# Side-chain preferences of a minibinder against an archaeal sugar fermentation stimulation protein homolog

Target sequence: MILLENVFHGRFIERQNRFLVTVDLEGVGRIEAFLPDPGRLEELLVDDAHVLLGAIDPSNMGSRKTAHDLVAVYSGNILVSVDTRVPNRYVGQLLASGFLLEMEIDEIKPEFKYGKSRLDFKITSGNQSHLMEVKSVTLVEQGVAKFPDAPTTRGTRHVRELIEAMKDGFESWIIFAAQRDDFDTFEPHVYRDPDFSSALHEARDVGVNIIVFSSNVFMDGENRLCIEPTRKNIPIRFP

Starting binder sequence: MYANREDYMELLEEIKEKLSSLKKIDPDYKKFLEDEMDHLKNQAGQYPSEENSKDLKNMLEVLDELEEEEKQ

The target is an archaeal sugar fermentation stimulation protein homolog, or possibly one domain of it. Its site combines a nonpolar patch (Phe19, Leu20, Phe34, Pro38) with many arginines, including Arg18, Arg40, Arg64, Arg85, Arg118 and Arg154. The 72-residue binder meets it with three helices.

All structures and outcomes here come from computation, and none from measurement. Each mutant is built on the running best and compared with it, and every substituted residue belongs to the binder.

## The polar rim

The first mutant has glutamate in place of His39, a helix 2 residue that hydrogen-bonds to the target's Ser63 and lies against Arg64. It ranks far worse. Glu39 still bonds to Ser63 but loses Arg64, suggesting that a ring against this arginine is worth more than a nearby negative charge.

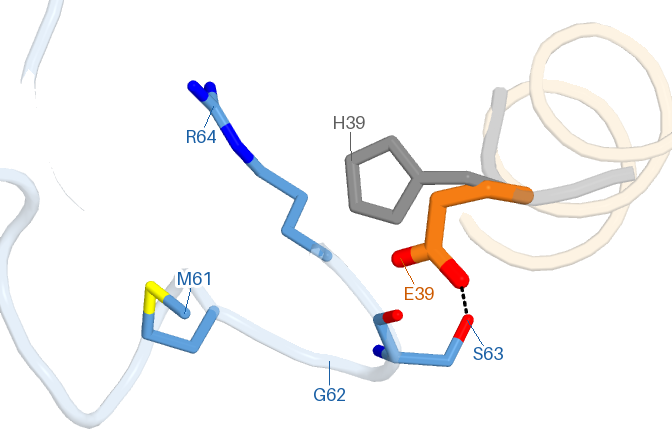
Glutamate in place of His39 near the target's Ser63 and Arg64, with the old side chain gray, the new one orange and target residues blue. Here and below, any dashes link polar atoms that lie close in one sampled model; the description keeps to bonds found in a majority of the models.

In helix 3, Glu65 forms salt bridges with the target's Arg18 and Arg40. With leucine in its place, the design is predicted to bind far worse. Leu65 reaches the target's Pro151, but this nonpolar contact apparently cannot make up for the lost charge pairing.

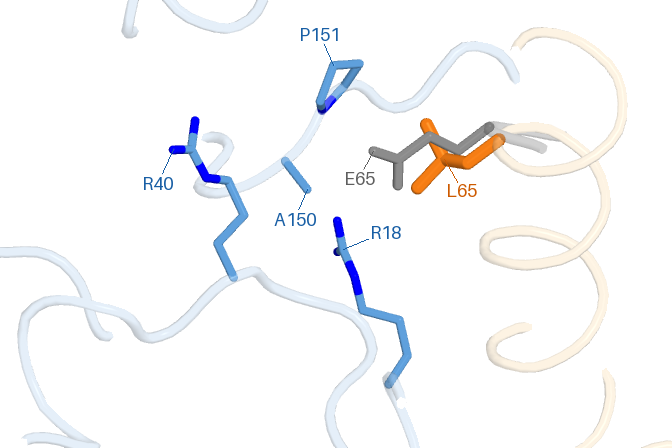
Leucine in place of Glu65, with the target's Arg18, Arg40 and Pro151.

## The nonpolar patch and its flanking arginines

One mutant combines isoleucine in place of Asp7, aspartate in place of Glu14, tyrosine in place of Phe32 and phenylalanine in place of Leu60. On the target, Asp7 pairs with Arg118, Glu14 and Leu60 meet Arg154, and Phe32 covers Asn17, Phe19 and Leu20. The combination greatly underperforms in silico. It has no reliable placement on the target, and no single substitution can be blamed.

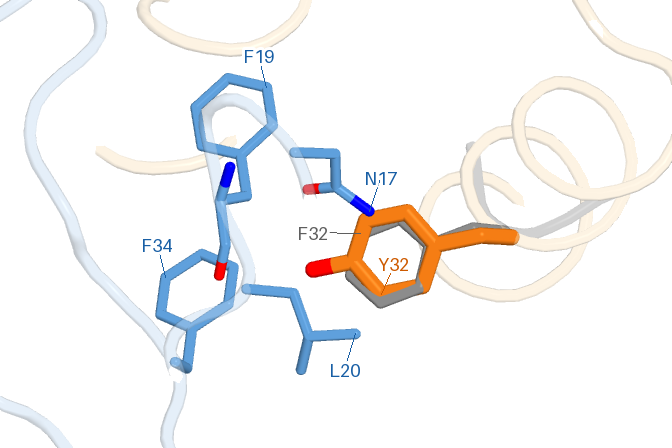
Tyrosine in place of Phe32, overlaid on the earlier pose beside the target's Asn17, Phe19 and Leu20.

Another carries glutamate in place of Asp7, methionine in place of Leu11, alanine in place of Lys57 and leucine in place of Asn58. Asp7 and Leu11 contact the target's Arg118, Lys57 pairs with Glu111, and Asn58 hydrogen-bonds to Thr84 while touching Phe19 and Pro38. This mutant comes out far behind in the prediction. Its docking is uncertain, though losing the polar links to Glu111 and Thr84 may contribute.

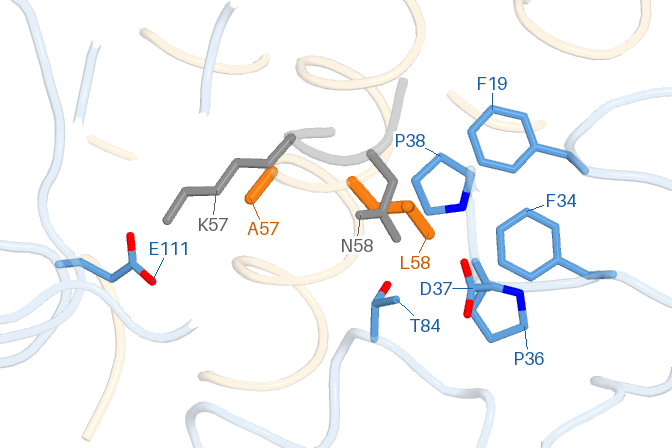
Leucine in place of Asn58 and alanine in place of Lys57, with the target's Phe19, Pro38, Thr84 and Glu111.

Aspartate in place of Asn58, tested alone, adds a charge at that same contact with the target's Phe19, Pro38 and Thr84. The mutant ranks better and becomes the running best. Asp58 keeps the same partners, while an unfavorable approach of the binder's Lys57 to the target's Arg118 disappears. A carboxylate of nearly unchanged shape plausibly suits this positively charged site.

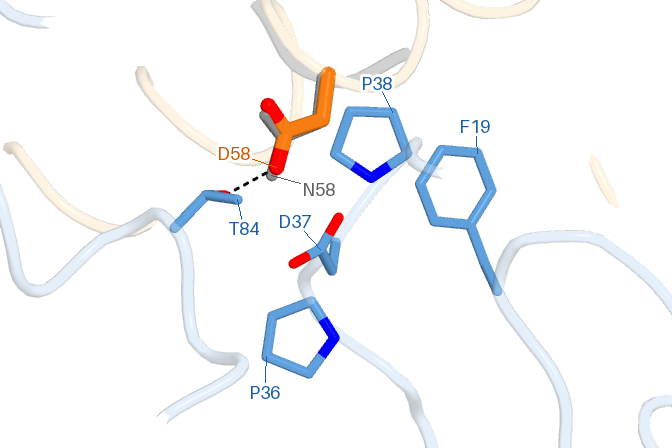
Aspartate in place of Asn58, among the target's Phe19, Pro38 and Thr84.

Serine in place of Asp7 and glutamate in place of Lys54 come together with isoleucine in place of both Glu14 and Leu60. Asp7 pairs with the target's Arg118, Lys54 rests against Thr84 and Arg85, and the other two meet Arg154. Predicted binding is far worse. No dependable complex emerges, so the removal of helix 1's acidic partners for the arginines is only a possible cause.

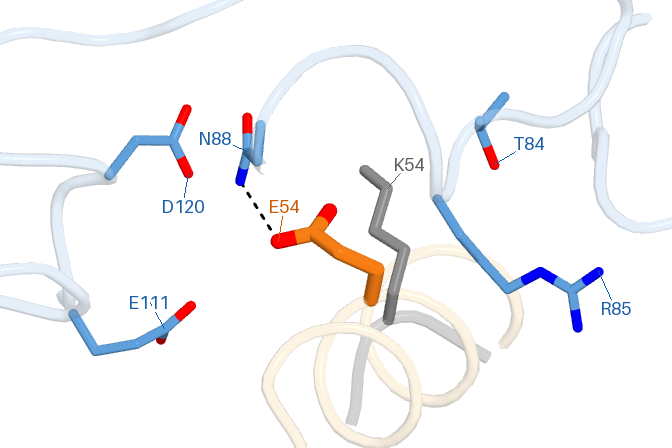
Glutamate in place of Lys54, near the target's Thr84 and Arg85.

Two helix 3 substitutions put asparagine in place of Asp55, which pairs with the target's Arg85, and glutamate in place of Asp64, which engages Thr153 and Arg154. The mutant ranks about the same and is not kept. Asn55 trades Arg85 for the target's Phe34, and Glu64 trades Thr153 for a salt bridge to Arg157, while the binder's Glu65 loses Arg40. Gains and losses may cancel.

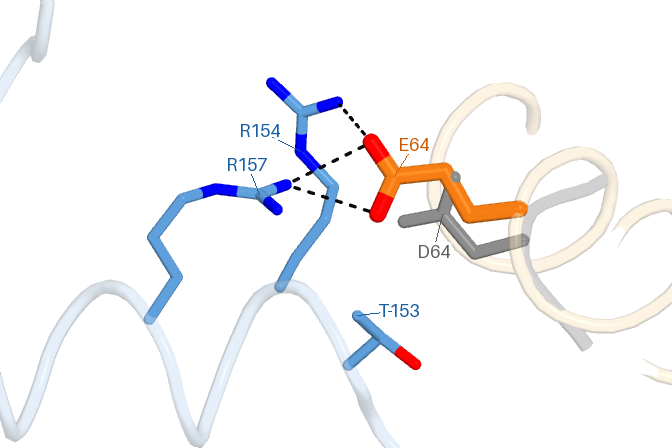
Glutamate in place of Asp64, with the target's Thr153, Arg154 and Arg157.

Tryptophan in place of Met59 accompanies histidine in place of Glu61. Met59 lies against the target's Phe19, and Glu61 touches Pro38 and hydrogen-bonds to Thr152. The pair falls far behind in the prediction. The binder's position becomes uncertain; crowding by tryptophan and loss of the acid are both possible explanations.

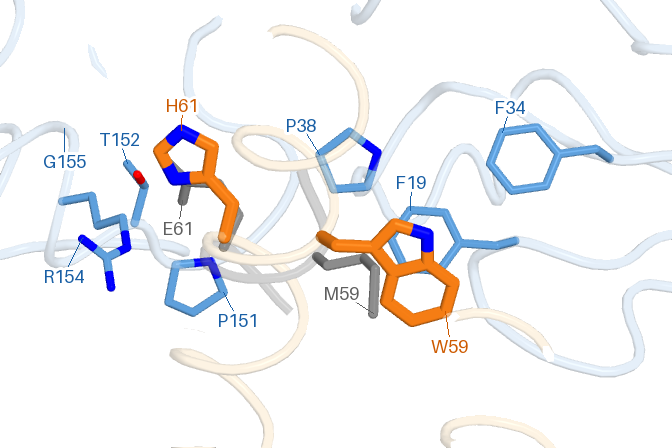
Histidine in place of Glu61 and tryptophan in place of Met59, overlaid on the earlier pose near the target's Phe19, Pro38 and Thr152.

## Around Phe19 and Glu111

The next mutant has phenylalanine in place of Tyr29, which touches the target's Asn17, and lysine in place of Ser53, which has no stable partner. It outperforms the running best in silico, and both substitutions are carried forward. Phe29 now also reaches the target's Phe19, the binder's Phe32 gains Phe34, and Lys53 pairs with Glu111 despite sitting near the like-charged Arg118. Better aromatic packing, the new salt bridge or both could be responsible.

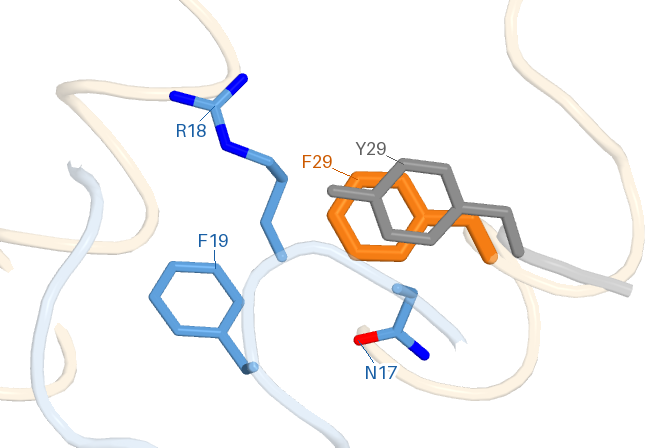
Phenylalanine in place of Tyr29, beside the target's Asn17, Arg18 and Phe19.

Glutamine in place of Asp7 neutralizes the helix 1 residue that pairs with the target's Arg118. The ranking is essentially unchanged, and Asp7 stays. Gln7 still lies against the arginine, so this salt bridge appears dispensable.

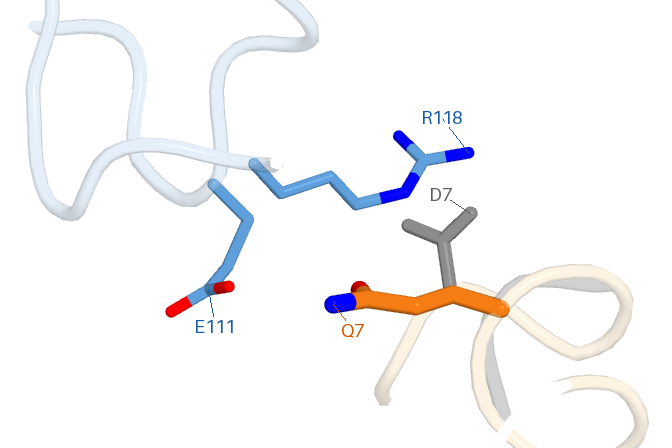
Glutamine in place of Asp7, with the target's Glu111 and Arg118.

Alanine in place of Glu65 shortens the side chain that bridges the target's Arg18 and Arg40. This mutant is predicted to bind far worse, and it cannot be docked with confidence. Alanine and leucine differ in size but both lack charge, which points to the carboxylate as the important feature.

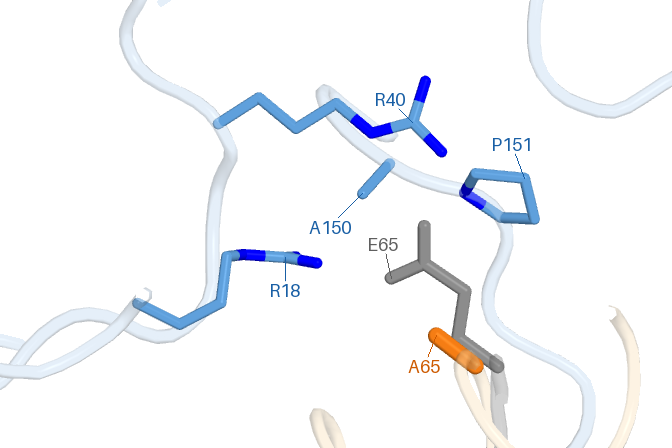
Alanine in place of Glu65, overlaid on the earlier pose near the target's Arg18 and Arg40.

Tyrosine in place of Glu10, now paired with the target's Arg118, is combined with threonine in place of Phe32, which spans Asn17, Phe19, Leu20 and Phe34. The result ranks far worse. Tyr10 finds no lasting partner, and Thr32 retains only Asn17. Uncovering the nonpolar patch is a likely cost, although the lost salt bridge may also matter.

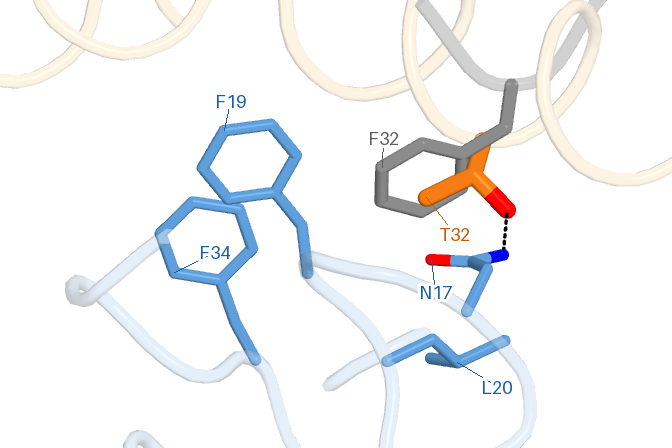
Threonine in place of Phe32, with the target's Asn17, Phe19, Leu20 and Phe34.

Met59, which contacts the target's Phe19, is next tested alone, with glutamate in its place. The mutant underperforms by a wide margin in silico and has no trustworthy bound arrangement. A charge is probably costly against this aromatic ring, even on an arginine-rich surface.

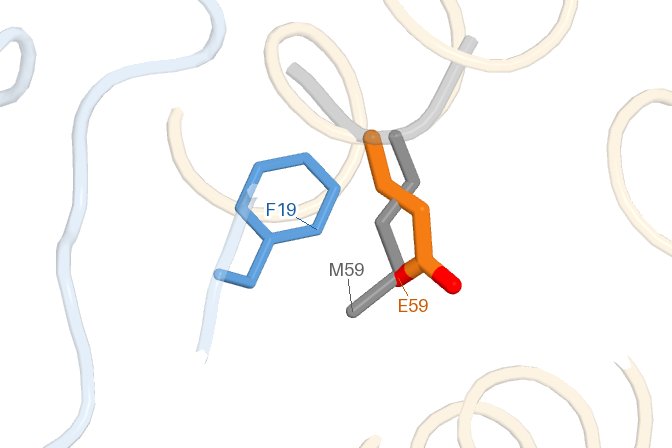
Glutamate in place of Met59, overlaid on the earlier pose beside the target's Phe19.

## The Phe34 side of the site

Phenylalanine in place of Lys53 is paired with tryptophan in place of Asp55. Lys53 forms a salt bridge with the target's Glu111, while Asp55 pairs with Arg85 and touches Phe34. The prediction puts this mutant far behind. Both salt bridges vanish, and although Trp55 reaches the target's Phe19 and Phe34, the binder's Met59 loses Phe19 and its Phe32 loses Phe34. The bulky ring may displace existing packing.

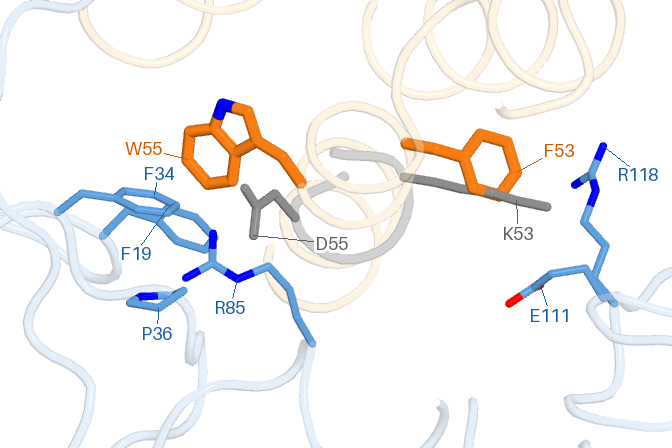
Tryptophan in place of Asp55 and phenylalanine in place of Lys53, with the target's Phe19, Phe34, Arg85 and Glu111.

A further mutant has tyrosine in place of both Glu36 and His39, valine in place of Asp55 and aspartate in place of Glu61. On the target, Glu36 grazes Phe34, His39 meets Arg64, Asp55 contacts Phe34 and Arg85, and Glu61 engages Pro38 and Thr152. It is predicted to bind better and becomes the running best.

Tyr36 lies against the target's Phe34 and Arg64, hydrogen-bonding to the latter. Tyr39 contacts Met61 and Arg64 and bonds to the backbone of Asn60. Val55 sits against Phe34 and Arg85, and Asp61 against Arg154. Tyrosine offers both a flat face and a hydroxyl, which plausibly suits this mixed surface, but no substitution can be credited separately.

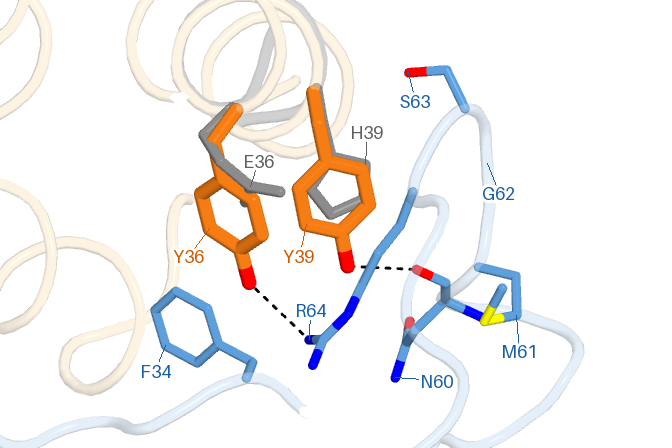
Tyrosines in place of His39 and Glu36, with the target's Phe34, Asn60, Met61 and Arg64.

Threonine in place of Phe29, glutamine in place of Tyr36, histidine in place of Val55 and tryptophan in place of Val62 are introduced together. Phe29 touches the target's Asn17, Arg18 and Phe19; Tyr36 meets Phe34 and Arg64; Val55 meets Phe34 and Arg85; and Val62 sits among Arg18, Phe19 and Pro38. The mutant ranks far worse.

The binder shifts, and Trp62 makes broad contact, but Gln36 and His55 leave the target's Phe34, and the binder's Phe32 loses Asn17 and Leu20. One large side chain seemingly cannot replace packing spread across the interface.

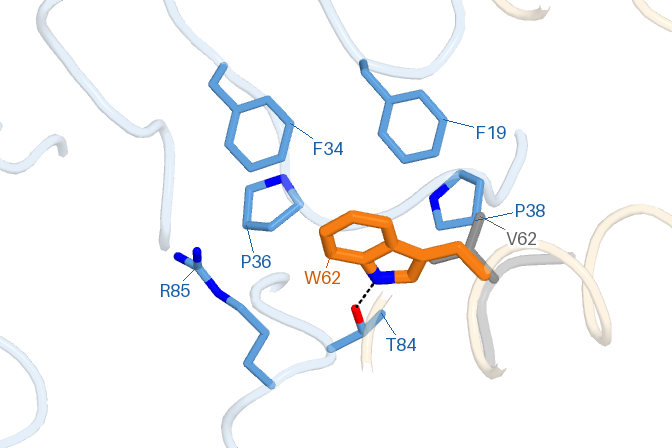
Tryptophan in place of Val62 near the target's Phe19, Phe34, Pro38 and Thr84, with the old binder overlaid on the new pose.

## The Phe19 and Glu111 margins

Valine in place of Leu33, which touches the target's Phe19, comes with threonine in place of Glu50, which sits against the like-charged Glu111. The mutant comes out level in the prediction and is not adopted. Val33 loses its contact, while Thr50 stays against Glu111 without the repulsion. The effects may be small or may offset each other.

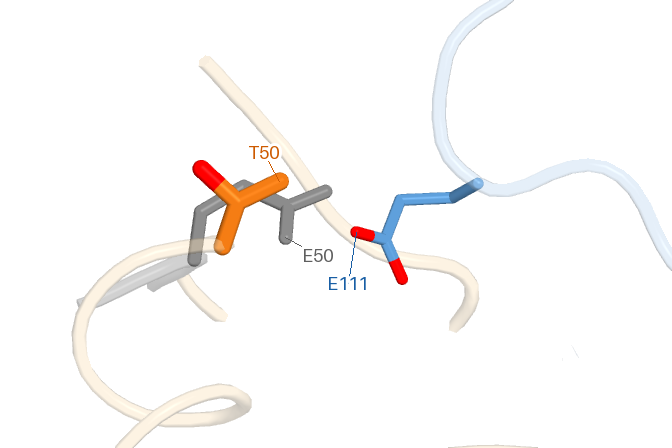
Threonine in place of Glu50, beside the target's Glu111.

Glutamine in place of Phe29 joins threonine in place of Lys54, glutamate in place of Val55 and aspartate in place of Leu60. The original residues rest, respectively, against the target's Asn17 to Phe19, Thr84 and Arg85, Phe34 and Arg85, and Arg154. This mutant is predicted to bind far worse. No credible docking is found, perhaps because so much nonpolar surface turns polar at once.

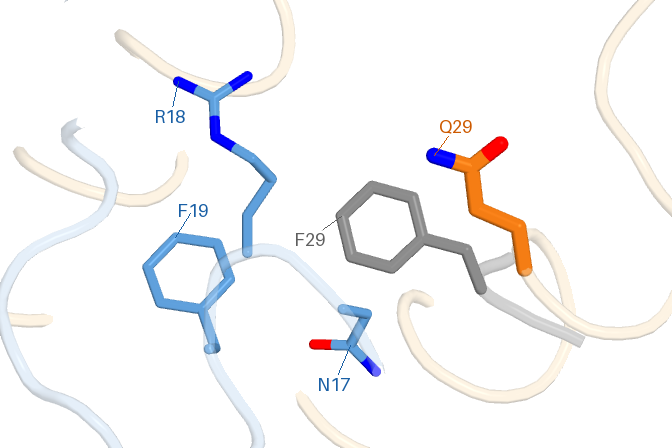
Glutamine in place of Phe29, overlaid on the earlier pose near the target's Asn17, Arg18 and Phe19.

## The whole interface

The best design overall carries Phe29, Tyr36, Tyr39, Lys53, Val55, Asp58 and Asp61. It ranks far better than the starting binder, and its interface is predicted with confidence.

Final binder sequence: MYANREDYMELLEEIKEKLSSLKKIDPDFKKFLEDYMDYLKNQAGQYPSEENKKVLKDMLDVLDELEEEEKQ

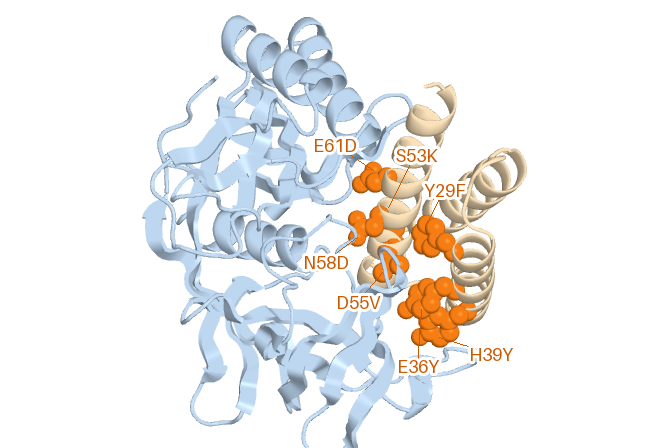
The final complex, with the target pale blue, the binder pale orange and the side chains that differ from the start as orange spheres.

The predictions favor a nonpolar cover over the target's Phe19 and Phe34, supplied by the binder's Phe29, Phe32, Val55, Met59 and Val62. Beside it, they favor tyrosines at binder positions 36 and 39 against the target's Arg64, and lysine at 53 facing Glu111. Of these, only Met59 is tested alone, so support for the rest comes from combined substitutions.

The clearest polar preferences are the binder's Glu65, between the target's Arg18 and Arg40, and its Asp58, at Thr84. Binder positions 7, 33, 50 and 64 appear more tolerant.

The predictions disfavor a nonpolar residue at binder position 65 and glutamate at 39 or 59. Mutants with tryptophan at 55, 59 or 62, or a polar residue at 29 or 32, also rank far worse, though always alongside other changes. This target appears to want acids at particular positions and close nonpolar packing between them, rather than more charge or bulk everywhere.